The starting design was an antibody Fv modeled against a DUF4258 domain-containing protein from a Candidatus Woesearchaeota archaeon. All structures and effects on binding described here were computed, and none has been tested experimentally.

Target: MIEISVHARVAMSEDGISEEEINMCLERGELEIKQLVQEEMRYGKQLEFKDKTIMVIYTYRKEGTRVITAYLIRRKKWQQNK

Starting design: VH: QVQLQESGPGLVKPSETLSLTCTVSGGSISNLFILWGWIRQPPGKGLEWIGSIYSDGSSNYNPSLKSRVTISVDTSKNQFSLKMNSMTAADTAVYYCAREQVSYVDVDSSYYSVIPTYWGQGTLVTVSS VL: QSALTQPPSVSGAPGQRVAISCTGSSANIGAGNGVHWYQQLPRTAPKLLIYGKNFLRSGVPDRFSGSQSGTSASLVITGLQPEDEADYFCQSEDDSLDAVVFGTGTKVTVL

Modelled complex:
Amino acid sequence: MIEISVHARVAMSEDGISEEEINMCLERGELEIKQLVQEEMRYGKQLEFKDKTIMVIYTYRKEGTRVITAYLIRRKKWQQNK
Amino acid sequence: QVQLQESGPGLVKPSETLSLTCTVSGGSISNLFILWGWIRQPPGKGLEWIGSIYSDGSSNYNPSLKSRVTISVDTSKNQFSLKMNSMTAADTAVYYCAREQVSYVDVDSSYYSVIPTYWGQGTLVTVSS
Amino acid sequence: QSALTQPPSVSGAPGQRVAISCTGSSANIGAGNGVHWYQQLPRTAPKLLIYGKNFLRSGVPDRFSGSQSGTSASLVITGLQPEDEADYFCQSEDDSLDAVVFGTGTKVTVL
Repeated sequence: MIEISVHARVAMSEDGISEEEINMCLERGELEIKQLVQEEMRYGKQLEFKDKTIMVIYTYRKEGTRVITAYLIRRKKWQQNK
Repeated sequence: QVQLQESGPGLVKPSETLSLTCTVSGGSISNLFILWGWIRQPPGKGLEWIGSIYSDGSSNYNPSLKSRVTISVDTSKNQFSLKMNSMTAADTAVYYCAREQVSYVDVDSSYYSVIPTYWGQGTLVTVSS
Repeated sequence: QSALTQPPSVSGAPGQRVAISCTGSSANIGAGNGVHWYQQLPRTAPKLLIYGKNFLRSGVPDRFSGSQSGTSASLVITGLQPEDEADYFCQSEDDSLDAVVFGTGTKVTVL
């Protein structure tokens, strides 16, 4: 079972990430990183879509997978372009 | 799995132009959110970023090299290239191409960074007469 | 243009803890741009180990950890193993140069 936290839903709204995209990333994404936070291991999967790439940060709980947050892979804006 | 491979001459004469190509496989160079970079390492020394480019041509270069460096992308061949003019012995180095990602450095902040995540194996370029 | 300075070498016995410093400035680490760490085995390309606030790359042992404070950062290896003998580089961005910058490199020797 996949549970999306309140924090993750706010982050998804800010970055324009749909629940379907979260589910696709968890199913088909590449496992990129892990991070230990306060004795809880978090994992990050990344999936490239046609016009964006997303990172989904999640952990495992008793009830299944919990999505902690999600965000876009950003585009760099260089100062020399001003 | 994305893989990168450098190709080009291993020997360049002083004052001549270095031309290297990086061939990308296992992924598309056309992603507008992925940077493609060149990084070099003189034998036994540290790493020096040369420059990076998006597939739409948006680019940035190391200020110390900018006057003699050009990076370009050929999306039809899934390749990107480095040209460096006026080569000297100080430019002898292993040259790496890299796939670079811009990502948050902390999920609780707005800071993000350019991160070379995949590297080619490198190619030694020697500048000698 | 090395904006980031590392000790040339550190050493430790198997099982020990070693720390590698990366010293920058307010224009890079002090600006909050994050610090990333690479392992380079002989005759190979650098391999990203950690970026940002302890985001370990998949497959990297959890005995590797990073931290940063002020204008400096540190890579810590606990439970040092023979296979950890390599060169290690830090990396950040420098806002004043508008550039990616790497540290000077540290050779880790396992005794």

Numbering runs sequentially along each chain. Binder residues are marked VH or VL, and unmarked residues belong to the target.

The VH loops gathered around the target's Ile73–Gln80 loop. VH Asp56 formed a salt bridge with Arg75, VH Val102 paired backbones with Arg74, and VH Tyr104 and VH Tyr112 packed against Arg74. CDR-L2 lay along the Leu31–Gln35 strand, while CDR-L3 reached Lys76 and Trp78–Gln80. This Fv was the first working design.

## Variant 1

With VH D56G, the Fv was expected to be a much weaker binder. Glycine removed the CDR-H2 salt bridge to Arg75 and made no steady contact of its own, which suggests that the arginine needed its acidic partner in this arrangement.

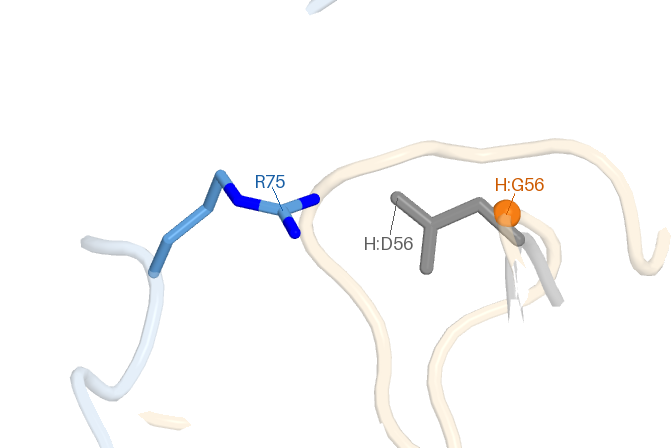
VH D56G beside target Arg75, with the old side chain in gray, the new residue in orange and the target in blue. In every panel, a dashed line is a polar contact in that particular model; the text follows the consensus of the predictions, so the two can differ.

## Variant 2

VH L32R was expected to give a weaker binder. The backbone hydrogen bond from CDR-H1 to Arg75 survived, but the new side chain brought a positive charge close to that arginine, and repulsion is a plausible cause. Packing on Ile73 and Lys34 was lost elsewhere.

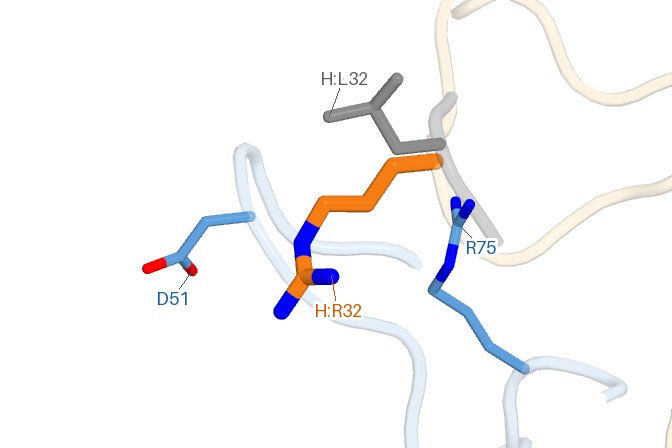
VH L32R with target Asp51 and Arg75.

## Variant 3

VH Y54V + VH D56N + VH S103D + VL L56I left expected binding about the same, and the edits were not kept. VH Val54 and VH Asn56 gave up the contacts with Arg75 and Lys76 and engaged Gln79 instead. VH Asp103 gained a hydrogen bond to Tyr71, while VL Ile56 held Lys34 as leucine had. The new contacts may have offset the missing salt bridge.

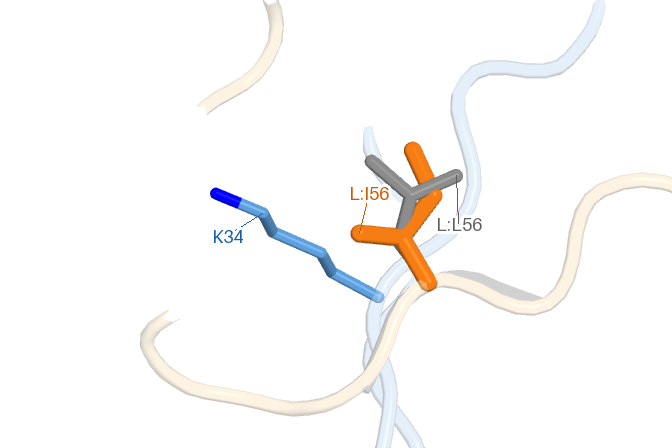
VL L56I with target Lys34.

## Variant 4

A weaker binder was expected from VH V102Q + VH Y104W. VH Gln102 packed on Ile73 and Arg75 but lacked valine's backbone bond to Arg74. VH Trp104 only grazed Tyr71 and lost tyrosine's hold on Arg74. Both larger side chains thus loosened the grip of CDR-H3 on Arg74, though their effects could not be separated.

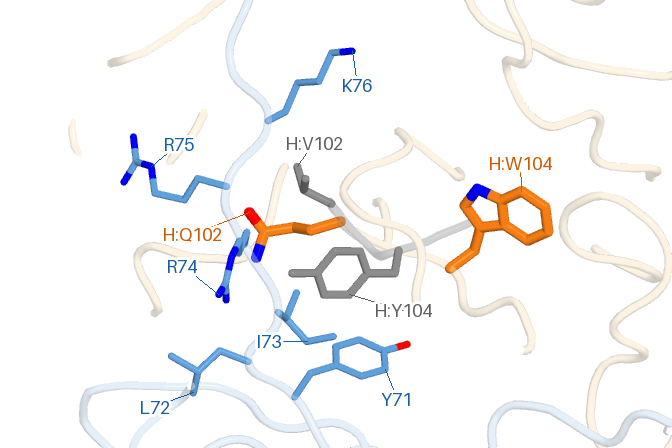
VH V102Q + VH Y104W with target residues Tyr71 through Lys76.

## Variant 5

The VL S58N variant was expected to be a stronger binder and became the working design. Like serine, this CDR-L2 asparagine packed on Leu31 and Glu32 and paired backbones with Glu32. Some packing on Glu48 and Lys34 disappeared elsewhere, so the contacts did not explain the gain.

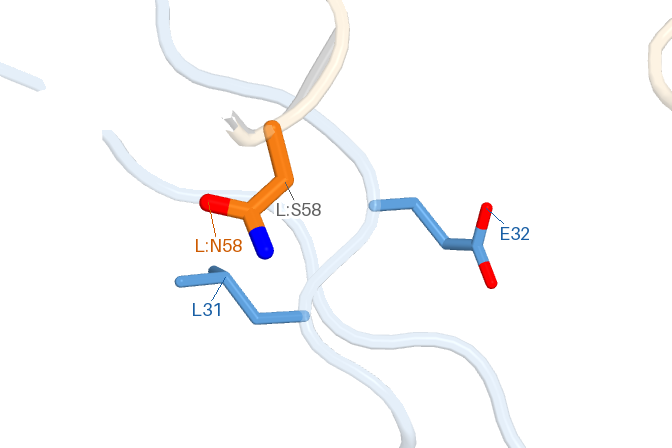
VL S58N with target Leu31 and Glu32.

## Variant 6

VH L32T + VL Y51R was expected to make a far weaker binder. VH Thr32 kept the backbone bond to Arg75. In the framework, VL Arg51 traded tyrosine's packing on Ile33 for contacts with Glu32. CDR-H3 also lost its hold on Gln46, Ile73 and the Arg74 backbone. A charged side chain may be a poor cover for the hydrophobic Ile33, but neither edit was isolated.

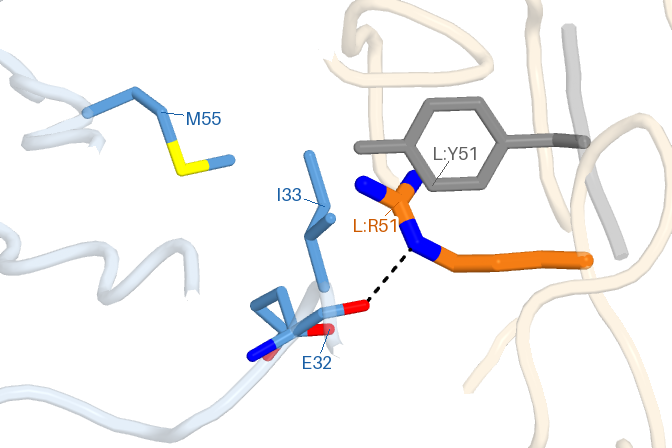
VL Y51R with target Glu32, Ile33 and Met55.

## Variant 7

VH F33Y + VL A99I gave what was expected to be a stronger binder, and both edits entered the working design. In CDR-H1, VH Tyr33 still packed on Arg75, although it no longer did so on Lys52. VL position 99 had no steady target contact before or after. The contacts offered no clear reason for the improvement.

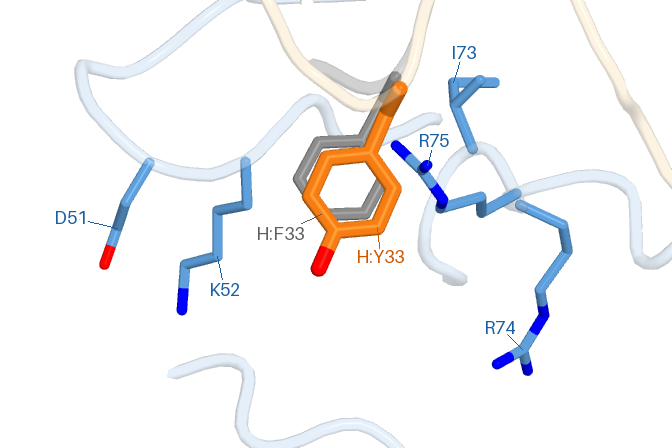
VH F33Y with target Asp51, Lys52 and Ile73–Arg75.

## Variant 8

For VH Y33D + VH V102T + VH Y112E + VL N58S, the expectation was a much weaker binder. VH Asp33 lost the ring's packing on Arg75, and VH Glu112 left Arg74 for a salt bridge with Lys76. VH Thr102 still bonded to the Arg74 backbone, but no longer through its own backbone, and VL Ser58 lost the pairing with Glu32. The whole pose shifted, making blame hard to assign.

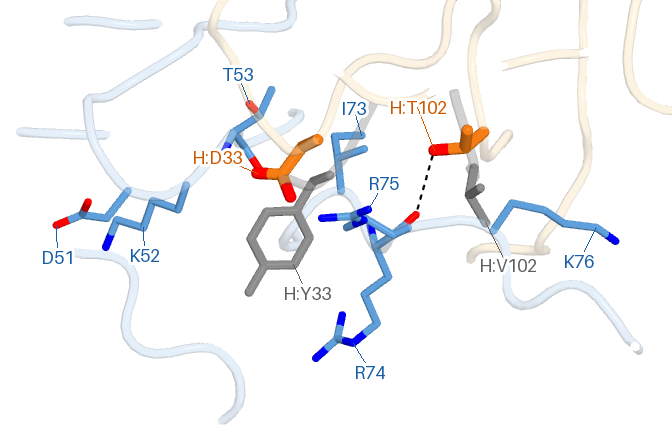
VH Y33D + VH V102T with target Asp51–Thr53 and Ile73–Lys76.

## Variant 9

VH Y33A + VH Y118H + VL Y51N + VL L56I was also expected to be a far weaker binder. VH Ala33 and VL Asn51 scarcely reached Arg75 and Ile33, where the tyrosines had packed. VH position 118 had little contact to lose, and VL Ile56 kept the backbone bond to Lys34. The missing rings were the likeliest cause, together with the loss of backbone pairing at Arg74.

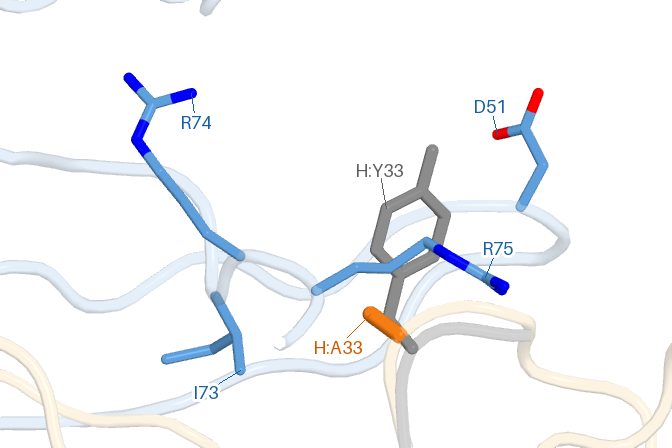
VH Y33A with target Asp51 and Ile73–Arg75.

## Variant 10

Combining VH L32R + VH V102T produced a much weaker expected binder. VH Arg32 again sat near the like charge of Arg75. VH Thr102 packed on Lys76 and bonded to the Arg74 backbone, but without valine's backbone-to-backbone pairing. VH Gln101 let go of Gln46 and Ile73. Since the arginine edit had been unfavorable alone, it probably contributed here.

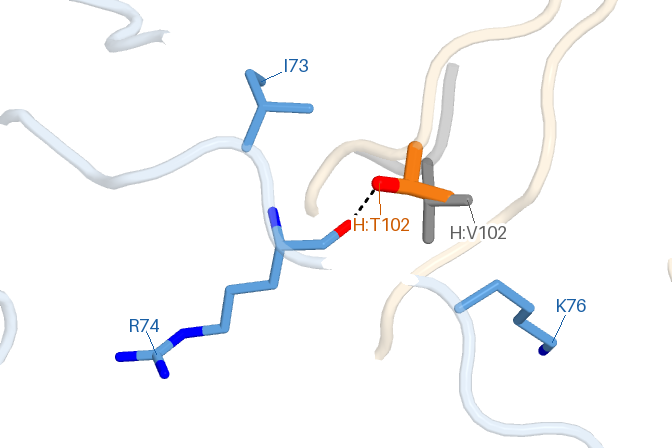
VH V102T with target Ile73, Arg74 and Lys76.

## Variant 11

The Fv carrying VH D108N + VL Y51Q was expected to be a weaker binder. VH Asn108 lost aspartate's faint contact with His7, while VL Gln51 still packed on Ile33. The more telling change may have been indirect, as VH Val102 and VH Tyr104 both lost their hydrogen bonds to Arg74.

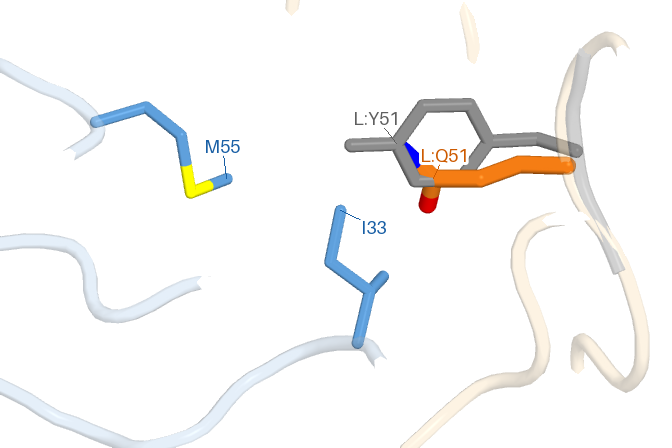
VL Y51Q with target Ile33 and Met55.

## Variant 12

On its own, VH Y112E was expected to yield a weaker binder. The CDR-H3 glutamate still packed on Arg74 and added a salt bridge to it, yet VH Val102 lost its backbone pairing with that residue. The charge pair apparently did not make up for the ring and the backbone bond.

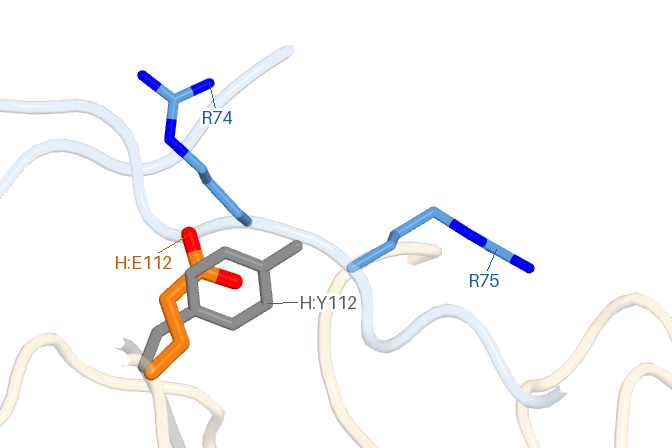
VH Y112E with target Arg74 and Arg75.

## Variant 13

A far weaker binder was expected with VH L32F + VH S59G + VH D108R + VL Y51R. VH Phe32 added packing on Arg75, and VH positions 59 and 108 had little target contact either way. VL Arg51 only brushed Ile33. Packing on Ile73 by VH Gln101 and the backbone pairing at Arg74 were lost, echoing the earlier variant with VL Arg51.

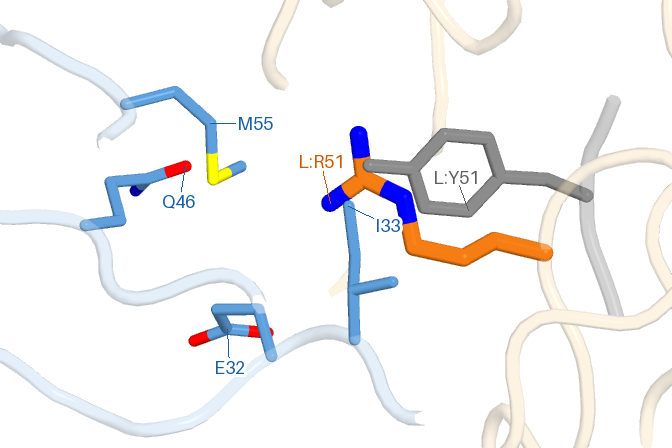
VL Y51R with target Glu32, Ile33, Gln46 and Met55.

## Variant 14

VH N60A + VH Q101K + VH D108H + VL Y51Q was expected to be a weaker binder. VH Lys101 abandoned Gln46 and Ile73 for salt bridges with Glu30 and Glu32, and VL Gln51 turned from Ile33 to Glu32. VH Ala60 still packed on Trp78, while VH His108 made little contact. The pose shifted and the Arg74 backbone pairing broke, perhaps because the Fv was drawn toward the acidic patch.

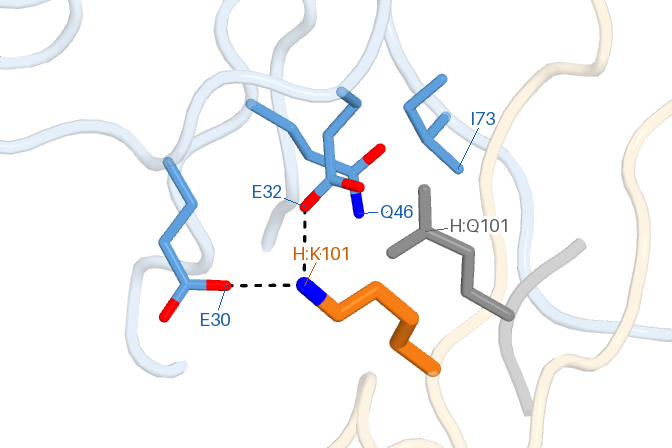
VH Q101K with target Glu30, Glu32, Gln46 and Ile73.

## Variant 15

With VH V102T + VH Y104R + VL E93D + VL D95N, the Fv was expected to be a stronger binder, and it became the working design. This time VH Thr102 kept the backbone pairing with Arg74 and packed along Arg74–Lys76. VH Arg104 lost tyrosine's hydrogen bond to Arg74 but stayed on Tyr71 and formed a salt bridge with Asp15, which may have outweighed the nearby positive charge of Arg74. VL Asp93 preserved the salt bridge to Lys76, and VL Asn95 remained peripheral. No single edit could be credited.

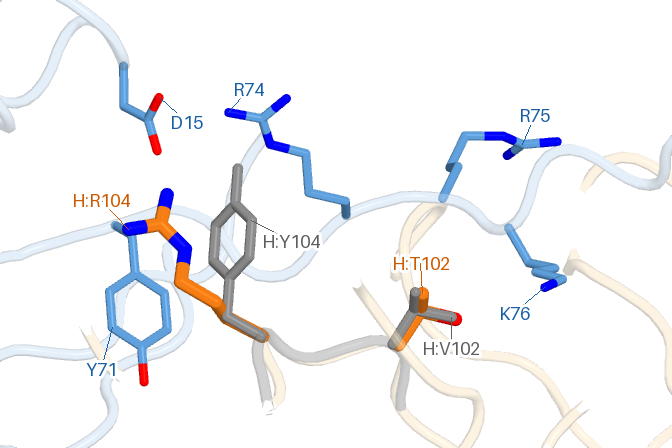
VH V102T + VH Y104R with target Asp15, Tyr71 and Arg74–Lys76.

## Final design

The best design overall carried VH F33Y + VH V102T + VH Y104R + VL S58N + VL E93D + VL D95N + VL A99I. It was expected to be a much stronger binder than the starting Fv, and its interface was predicted with confidence.

Final design: VH: QVQLQESGPGLVKPSETLSLTCTVSGGSISNLYILWGWIRQPPGKGLEWIGSIYSDGSSNYNPSLKSRVTISVDTSKNQFSLKMNSMTAADTAVYYCAREQTSRVDVDSSYYSVIPTYWGQGTLVTVSS VL: QSALTQPPSVSGAPGQRVAISCTGSSANIGAGNGVHWYQQLPRTAPKLLIYGKNFLRNGVPDRFSGSQSGTSASLVITGLQPEDEADYFCQSDDNSLDIVVFGTGTKVTVL

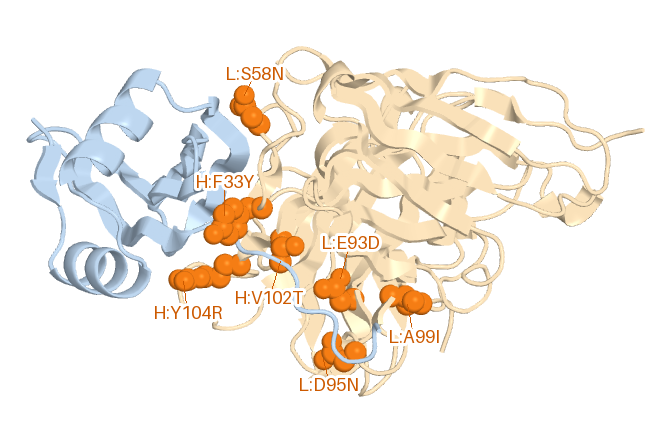
The final complex, with the target in pale blue, the binder in pale orange and side chains that differ from the start as orange spheres.

## What the target wants

The predictions favor a close hold on the basic Arg74–Lys76 stretch, with acidic side chains at VH 56 and VL 93 and tyrosines at VH 33 and VH 112. VH 102 suits valine or threonine, provided its backbone stays paired with Arg74, a bond missing from most of the variants expected to be weaker. Arginine at VH 104 can reach Asp15, although it was only tried alongside other edits.

Along the Leu31–Gln35 strand, the models favor CDR-L2 backbone pairing, asparagine at VL 58 and tyrosine at VL 51 over Ile33. Every variant replacing that tyrosine was expected to be weaker, though each carried other edits too.

The predictions argue against a positive charge at VH 32, removing the acid at VH 56 without compensating contacts, and adding salt bridges at the expense of the Arg74 backbone pairing.